# Design review: a nanobody against SPH13

The starting design is a 120-residue nanobody (VHH) that sets all three of its CDR loops against S-protein homolog 13 (SPH13) from Arabidopsis thaliana. Every structure here is computed rather than measured, as is every gain, loss or tie.

Target sequence: GRLELKNEISGVASVRKAKLAVRCWSNEDDLGWNMLKPKQSRIWKFTTMNMWPFQKTEFRCQFRSGFGTTNEDVVTVFSVKDGFRKQCGVGGDECFWVAKRDGFYLRRIVKDGGGDSRKKYVDVLKSKWVWKW

Starting design: QVQLQESGGGLVQAGGSLRLSCAASGFTFDDYAMGWYRQAPGKEREFVASIDYSGNTVYADSVKGRFTISRDNAKNTVYLQMNSLKPEDTAVYYCARIEFDSTSWTYDYWGQGTQVTVSS

Predicted starting complex, target first:
Amino acid sequence: GRLELKNEISGVASVRKAKLAVRCWSNEDDLGWNMLKPKQSRIWKFTTMNMWPFQKTEFRCQFRSGFGTTNEDVVTVFSVKDGFRKQCGVGGDECFWVAKRDGFYLRRIVKDGGGDSRKKYVDVLKSKWVWKW
Amino acid sequence: QVQLQESGGGLVQAGGSLRLSCAASGFTFDDYAMGWYRQAPGKEREFVASIDYSGNTVYADSVKGRFTISRDNAKNTVYLQMNSLKPEDTAVYYCARIEFDSTSWTYDYWGQGTQVTVSS
């Protein structure tokens, strides 16, 4: 499996406003708080286990941007459960999330019938930033 | 050098109003969220109100509907309008700058405070 979190916060005068702090964990690992600069990504690659008793791969994160937090304090960003995997796109083994100035988005790759081989994306809003401090 | 200077405190009767001001210098004011905290004798400093870069506000439950935080970026000043004051609002009021660093928002600079005393 693959999980990518990307900071695409832009259109701000100060780098301070464009920072994204992320804390992600799984059942076995807590990676602590990390700061993502504009255009920076964090990528996790892992083996998904979908056999009993190993059907517990799940990644959850907390997010803090210069404009606030997500509405829910803890966001599930990857799960082996079939309902979740379908949301991430074809195969459901890779999930791509993007922070923007106005909120946090799931980025899905959408195949287009055009003659261009370049991938196209649809960004689906998960949460607007909420000021809470 | 970052400087925050509070003013507008004083003695007022219950039910009265005061307007606190905090003049800021030594940094690009528009880039920071700002807040007010207060500390009563023998108690820990408590959150009162904050305002972000875009004017979004948060208030402590104890002051909602009575206090209004605002900012004037042209004057590098943040305000706290305090209405319907109660004796329990008696405290030293501190202006603070809110920095977004590594893991969270933190209050990294504080003013000297201004005393508000509300008599019954």

Numbering runs sequentially along each chain, without an antibody scheme. The binder's A33, S50, D52, V58, I98 and W105 gather around target W131, with S50 and W105 also reaching target W133. Binder D31 and E99 form salt bridges with target K17 and R16, respectively, on a helix. Binder Y53 spans target K17 and G66, while F100 and T103 of CDR3 meet the target strand carrying R64.

## Step 1: D31Q/I98T/S104Y

Binder D31 lies against target S14 and pairs with K17, binder I98 rests on target W131, and binder S104 only grazes target R64 and W133. According to the prediction, D31Q/I98T/S104Y makes the binder much worse at holding the target, so the starting design remains the current lead.

The variant has no reliable placement. Removing a charge, putting a polar group beside a tryptophan and adding a bulky ring could each contribute.

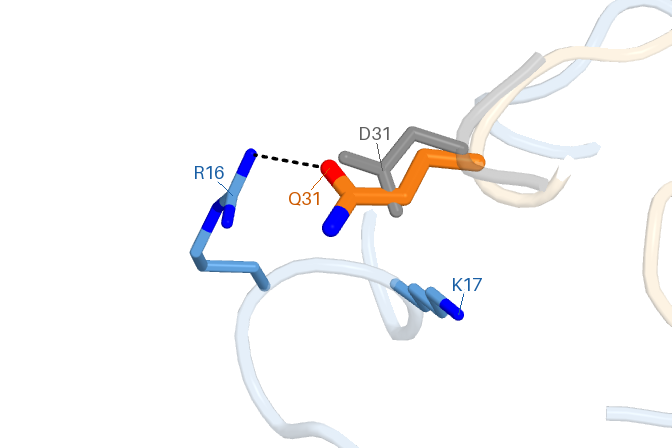
D31Q near target R16 and K17, with the old binder laid onto the new pose; the old side chain is gray, the new one orange and target residues blue. Throughout, dashed lines are the polar contacts of just the one model drawn; the text goes by what most predictions agree on, which may be fewer bonds.

## Step 2: S50V/W105F

Binder S50 hydrogen-bonds to target W131 and the W133 backbone, while binder W105 contacts both tryptophans and target G66. Given S50V/W105F, the variant is expected to fall far short of the current lead in binding, and it is dropped.

No convincing complex emerges. Valine lacks serine's hydroxyl and phenylalanine covers less surface than tryptophan, so either mutation may undermine this patch.

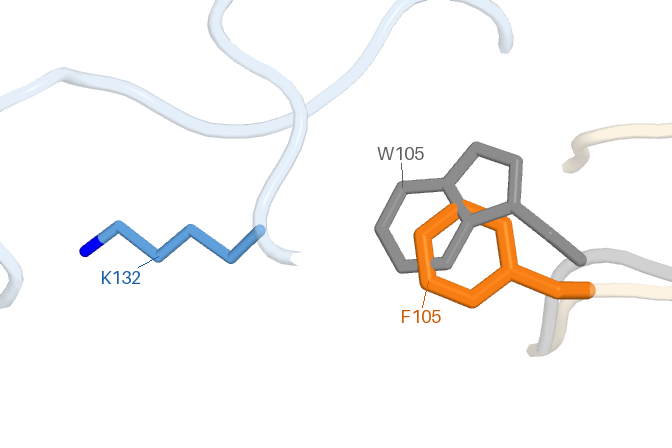
W105F with target K132, the old binder superimposed on the new pose.

## Step 3: D52S/S54E/I98L

Binder D52 and I98 both sit against target W131, and binder S54 has no consistent partner. Adding D52S/S54E/I98L should, by the prediction, make binding tighter. This variant becomes the current lead.

Binder S52 keeps the contact with target W131, while binder L98 settles on target W133. The longer E54 reaches target F67 and forms a salt bridge with target R101. Moving negative charge from beside an aromatic ring to beside an arginine plausibly helps, though no mutation can be credited individually.

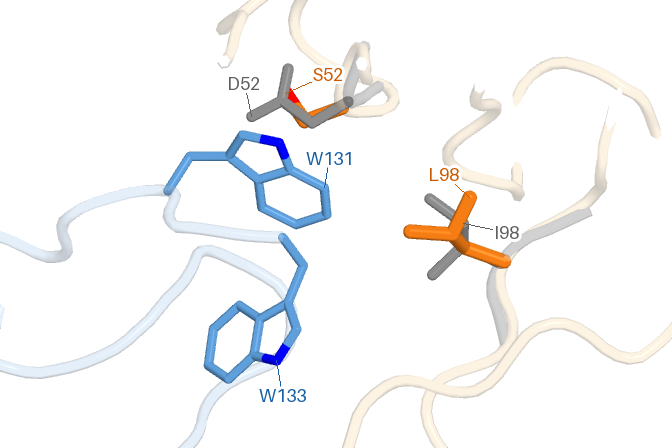
I98L and D52S beside target W131 and W133.

## Step 4: S52D/E54S/L98F

This step restores the binder's starting residues at 52 and 54, where S52 touches target W131 and E54 engages target F67 and R101. Phenylalanine replaces L98, which rests on target W133. The verdict on S52D/E54S/L98F is far weaker predicted binding, and the lead stands.

The binding mode is uncertain. The bridge to target R101 can no longer form, and a rigid ring at 98 may crowd the target's tryptophans.

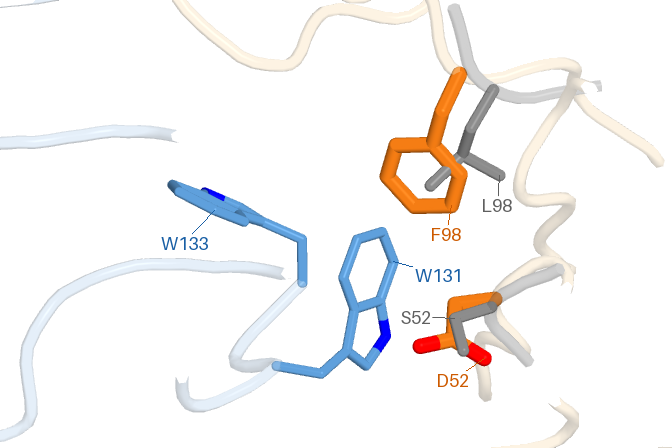
L98F and S52D beside target W131 and W133.

## Step 5: S52D/E54S/L98R

The same reversions now come with arginine in place of binder L98, the neighbour of target W133. With S52D/E54S/L98R in place, the binder is predicted to hold the target much more loosely, and the lead is kept.

Again there are no trustworthy contacts to read. This variant and the previous one differ from the starting design only at 98, which suggests that the position prefers a medium aliphatic side chain to a larger or charged one.

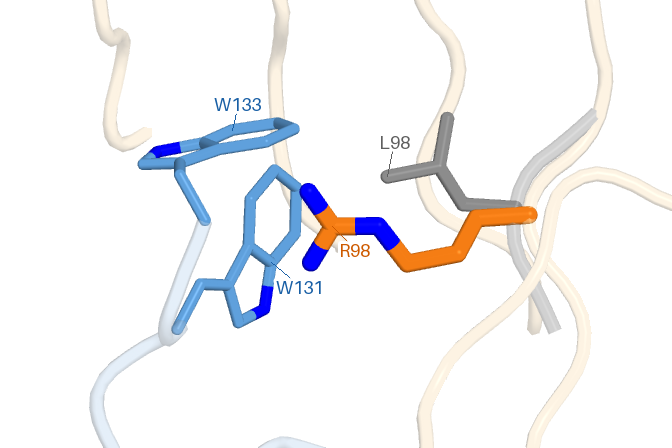
L98R with target W131 and W133, the old binder superimposed on the new pose.

## Step 6: Y32D/S104Y

In the current lead, binder Y32 lies against target R16, and binder S104 against target R64. The prediction has Y32D/S104Y making the binder far worse at holding the target, so neither mutation is retained.

The variant cannot be placed with confidence. An acid at 32 may be a poor substitute for a ring lying on arginine. S104Y, shared with step 1, may also be too bulky, but neither step isolates it.

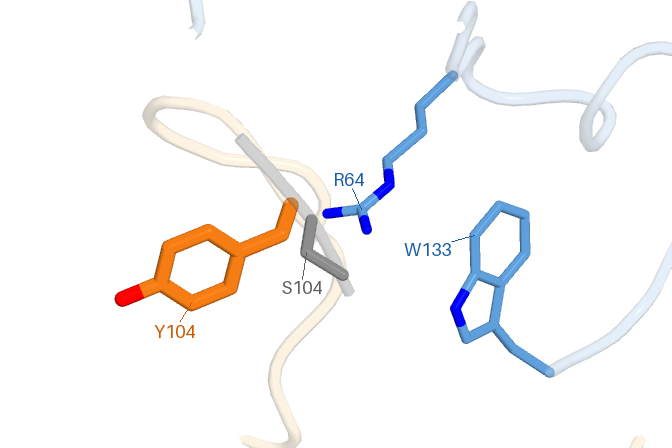
S104Y near target R64 and W133.

## Step 7: V58Y/S104D

Binder V58 touches target W131 and K132, and binder S104 sits against target R64. Given V58Y/S104D, the variant is expected to surpass the current lead in binding, and it takes over.

Binder Y58 lies against target K132 and W133, and binder D104 adds a salt bridge to its contact with target R64. The neighbouring binder residue, T103, gains contact with target A21 and N34. Broader aromatic coverage and charge pairing are both reasonable explanations, and their shares are unknown.

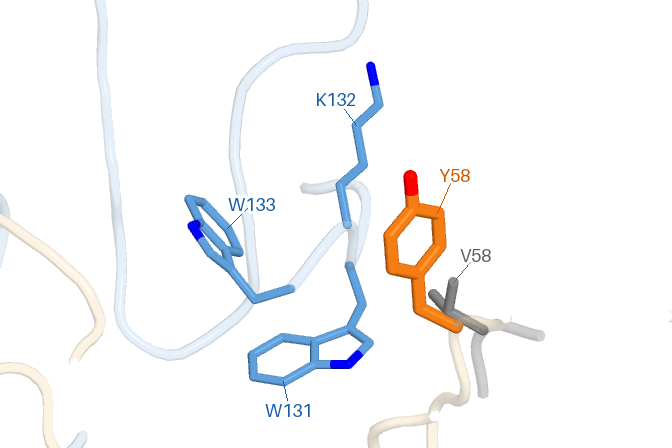
V58Y beside target W131, K132 and W133.

## Step 8: D31F

Binder D31 now makes a backbone hydrogen bond with target R16. Adding D31F should make modelled binding much weaker, so aspartate stays.

No dependable pose results. A backbone bond could in principle survive the mutation, so that contact alone does not explain the loss. A small acid probably suits the target's basic helix better than a large hydrophobic ring.

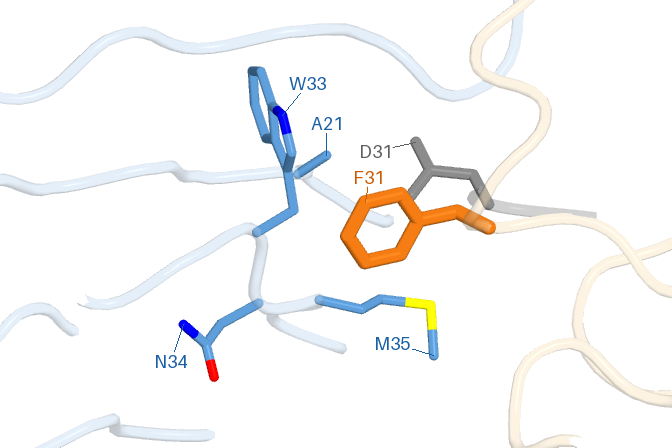
D31F with target A21, W33, N34 and M35, the old binder superimposed on the new pose.

## Step 9: Y58D

Binder Y58 covers target K132 and W133. For Y58D, the computed answer is far poorer binding, and the lead keeps its tyrosine.

The model settles on no clear arrangement. Aspartate might seem a natural partner for target K132, but this position appears to need the nonpolar surface that valine and tyrosine both offer.

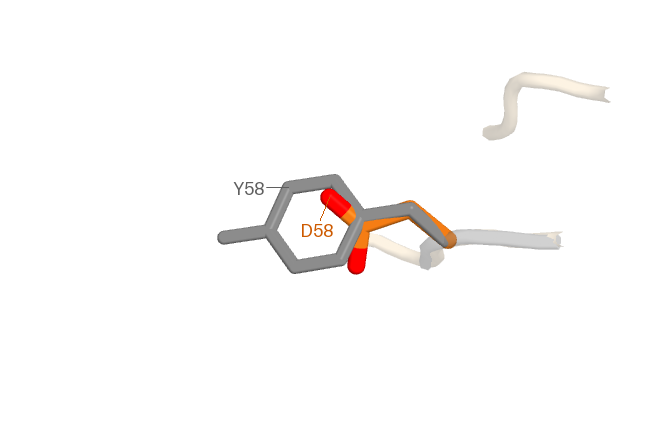
Y58D, with the old binder superimposed on the new pose and no target residue drawn.

## Step 10: W105D

Binder W105 nestles against target G66, W131 and W133. Once W105D is introduced, the binder is expected to grip the target far more loosely, and the mutation is set aside.

Its placement is unreliable. A short, charged side chain presumably cannot fill the space the indole occupies, and would be costly to bury beside tryptophans.

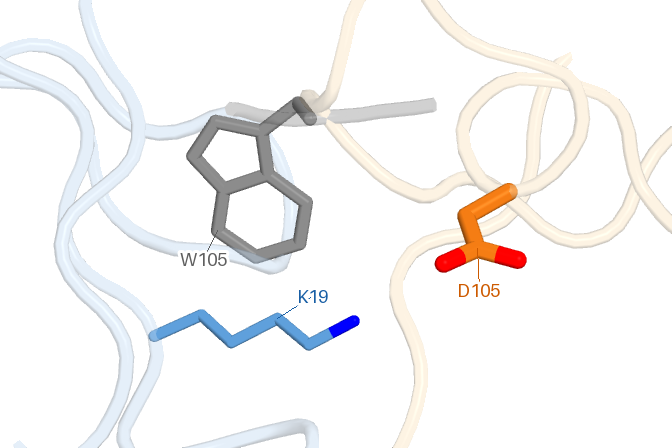
W105D with target K19, the old binder superimposed on the new pose.

## Step 11: S52M

Binder S52 sits directly against target W131. According to the prediction, S52M leaves the binder much less able to hold the target, so serine is retained.

The new contacts cannot be established. Methionine often packs well on aromatic rings, so the likelier problem is a lack of room for its longer side chain.

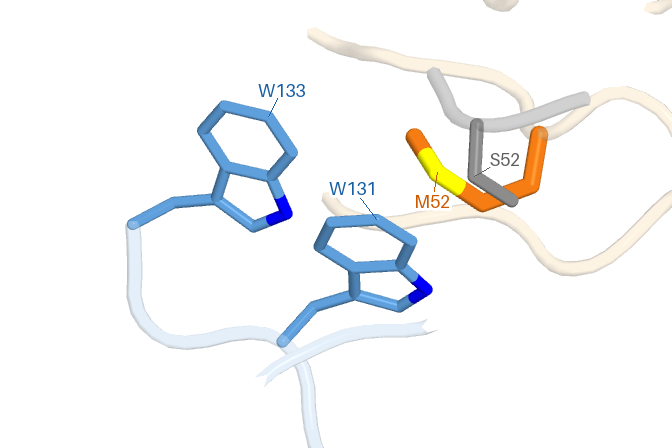
S52M near target W131 and W133.

## Step 12: Y53D

Binder Y53 leans on target K17 and G66. Given Y53D, the variant is expected to roughly equal the current lead in binding, and the lead is unchanged.

Binder D53 trades the ring's packing for a salt bridge with target K17. Elsewhere, binder Y58 gains contact with target W131, while binder S50 loses its hydrogen bond to the target's W133 backbone. These gains and losses seem to cancel.

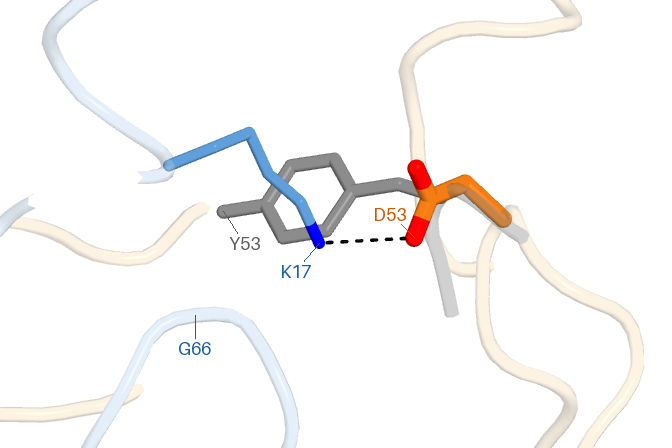
Y53D beside target K17 and G66.

## Step 13: Y53W

The same tyrosine, resting on target K17 and G66, now becomes tryptophan. Adding Y53W should make predicted binding tighter, and this variant becomes the current lead.

Binder W53 keeps those partners and extends to target F67. The gain belongs to this mutation alone, probably because the larger ring spans more of the surface between the target's helix and loop.

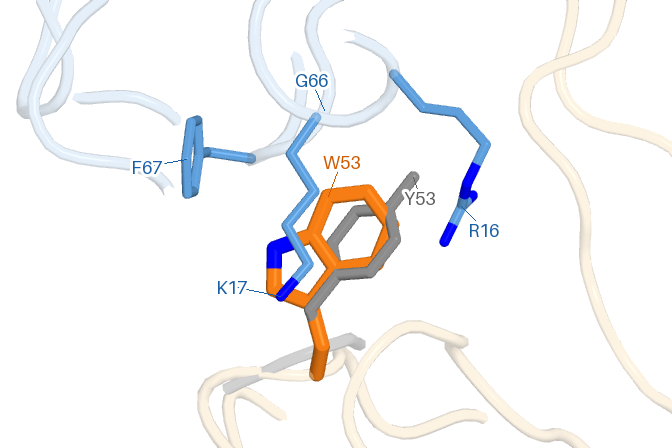
Y53W beside target R16, K17, G66 and F67.

## Step 14: Y58D/W105L

Binder Y58 now contacts target W131, K132 and W133. Binder W105 lies against target G66, W131 and W133 and hydrogen-bonds to the target's S65 backbone. The Y58D/W105L variant comes out with far worse predicted binding and is not carried forward.

No credible docking emerges. Y58D is already damaging by itself in step 9, so this result says little about leucine at 105.

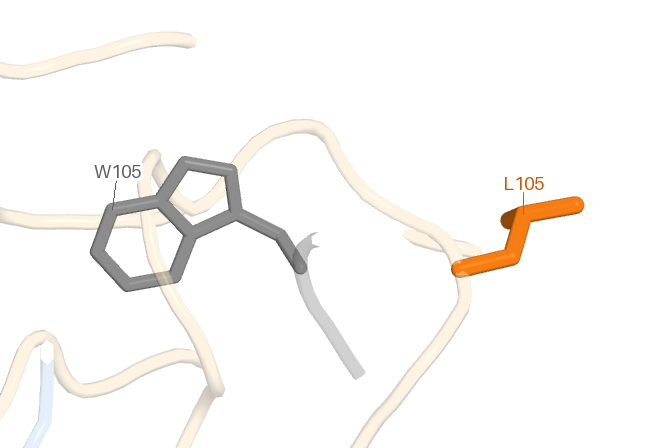
W105L, with the old binder superimposed on the new pose and no target residue drawn.

## The final design: D52S/Y53W/S54E/V58Y/I98L/S104D

The best design is the step 13 variant, which also carries the mutations of steps 3 and 7. It is predicted to bind far better than the starting design, with moderate confidence in the modelled interface.

Final sequence: QVQLQESGGGLVQAGGSLRLSCAASGFTFDDYAMGWYRQAPGKEREFVASISWEGNTYYADSVKGRFTISRDNAKNTVYLQMNSLKPEDTAVYYCARLEFDSTDWTYDYWGQGTQVTVSS

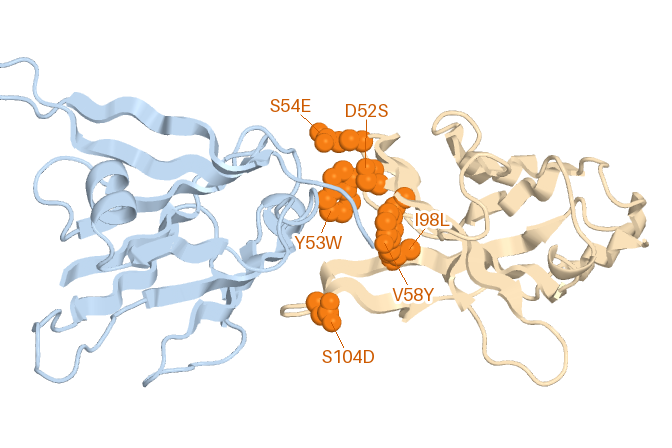
The whole final complex, with the target pale blue, the binder pale orange and side chains that differ from the start as orange spheres.

## What SPH13 wants from a binder

The predictions favor close packing around target W131 and W133: aromatic rings at binder 58 and 105, a medium aliphatic residue such as leucine at 98, and a small serine at 52. Binder S50 supplies a hydrogen bond there, although its value is not tested alone. At binder 53, tryptophan does best across target K17, G66 and F67, while aspartate about matches tyrosine.

They also favor acids facing the target's basic residues: binder D31 with target K17, E54 with R101, E99 with R16, and D104 with R64. Support for E54 and D104 comes from combined mutations, and the roles of binder E99, F100 and T103 rest on modelled contacts only.

The binder mutations they most clearly disfavor are aspartate at 58 or 105, methionine at 52 and phenylalanine at 31. Threonine, phenylalanine or arginine at 98 and tyrosine at 104 also deserve caution, though each is seen only alongside other mutations.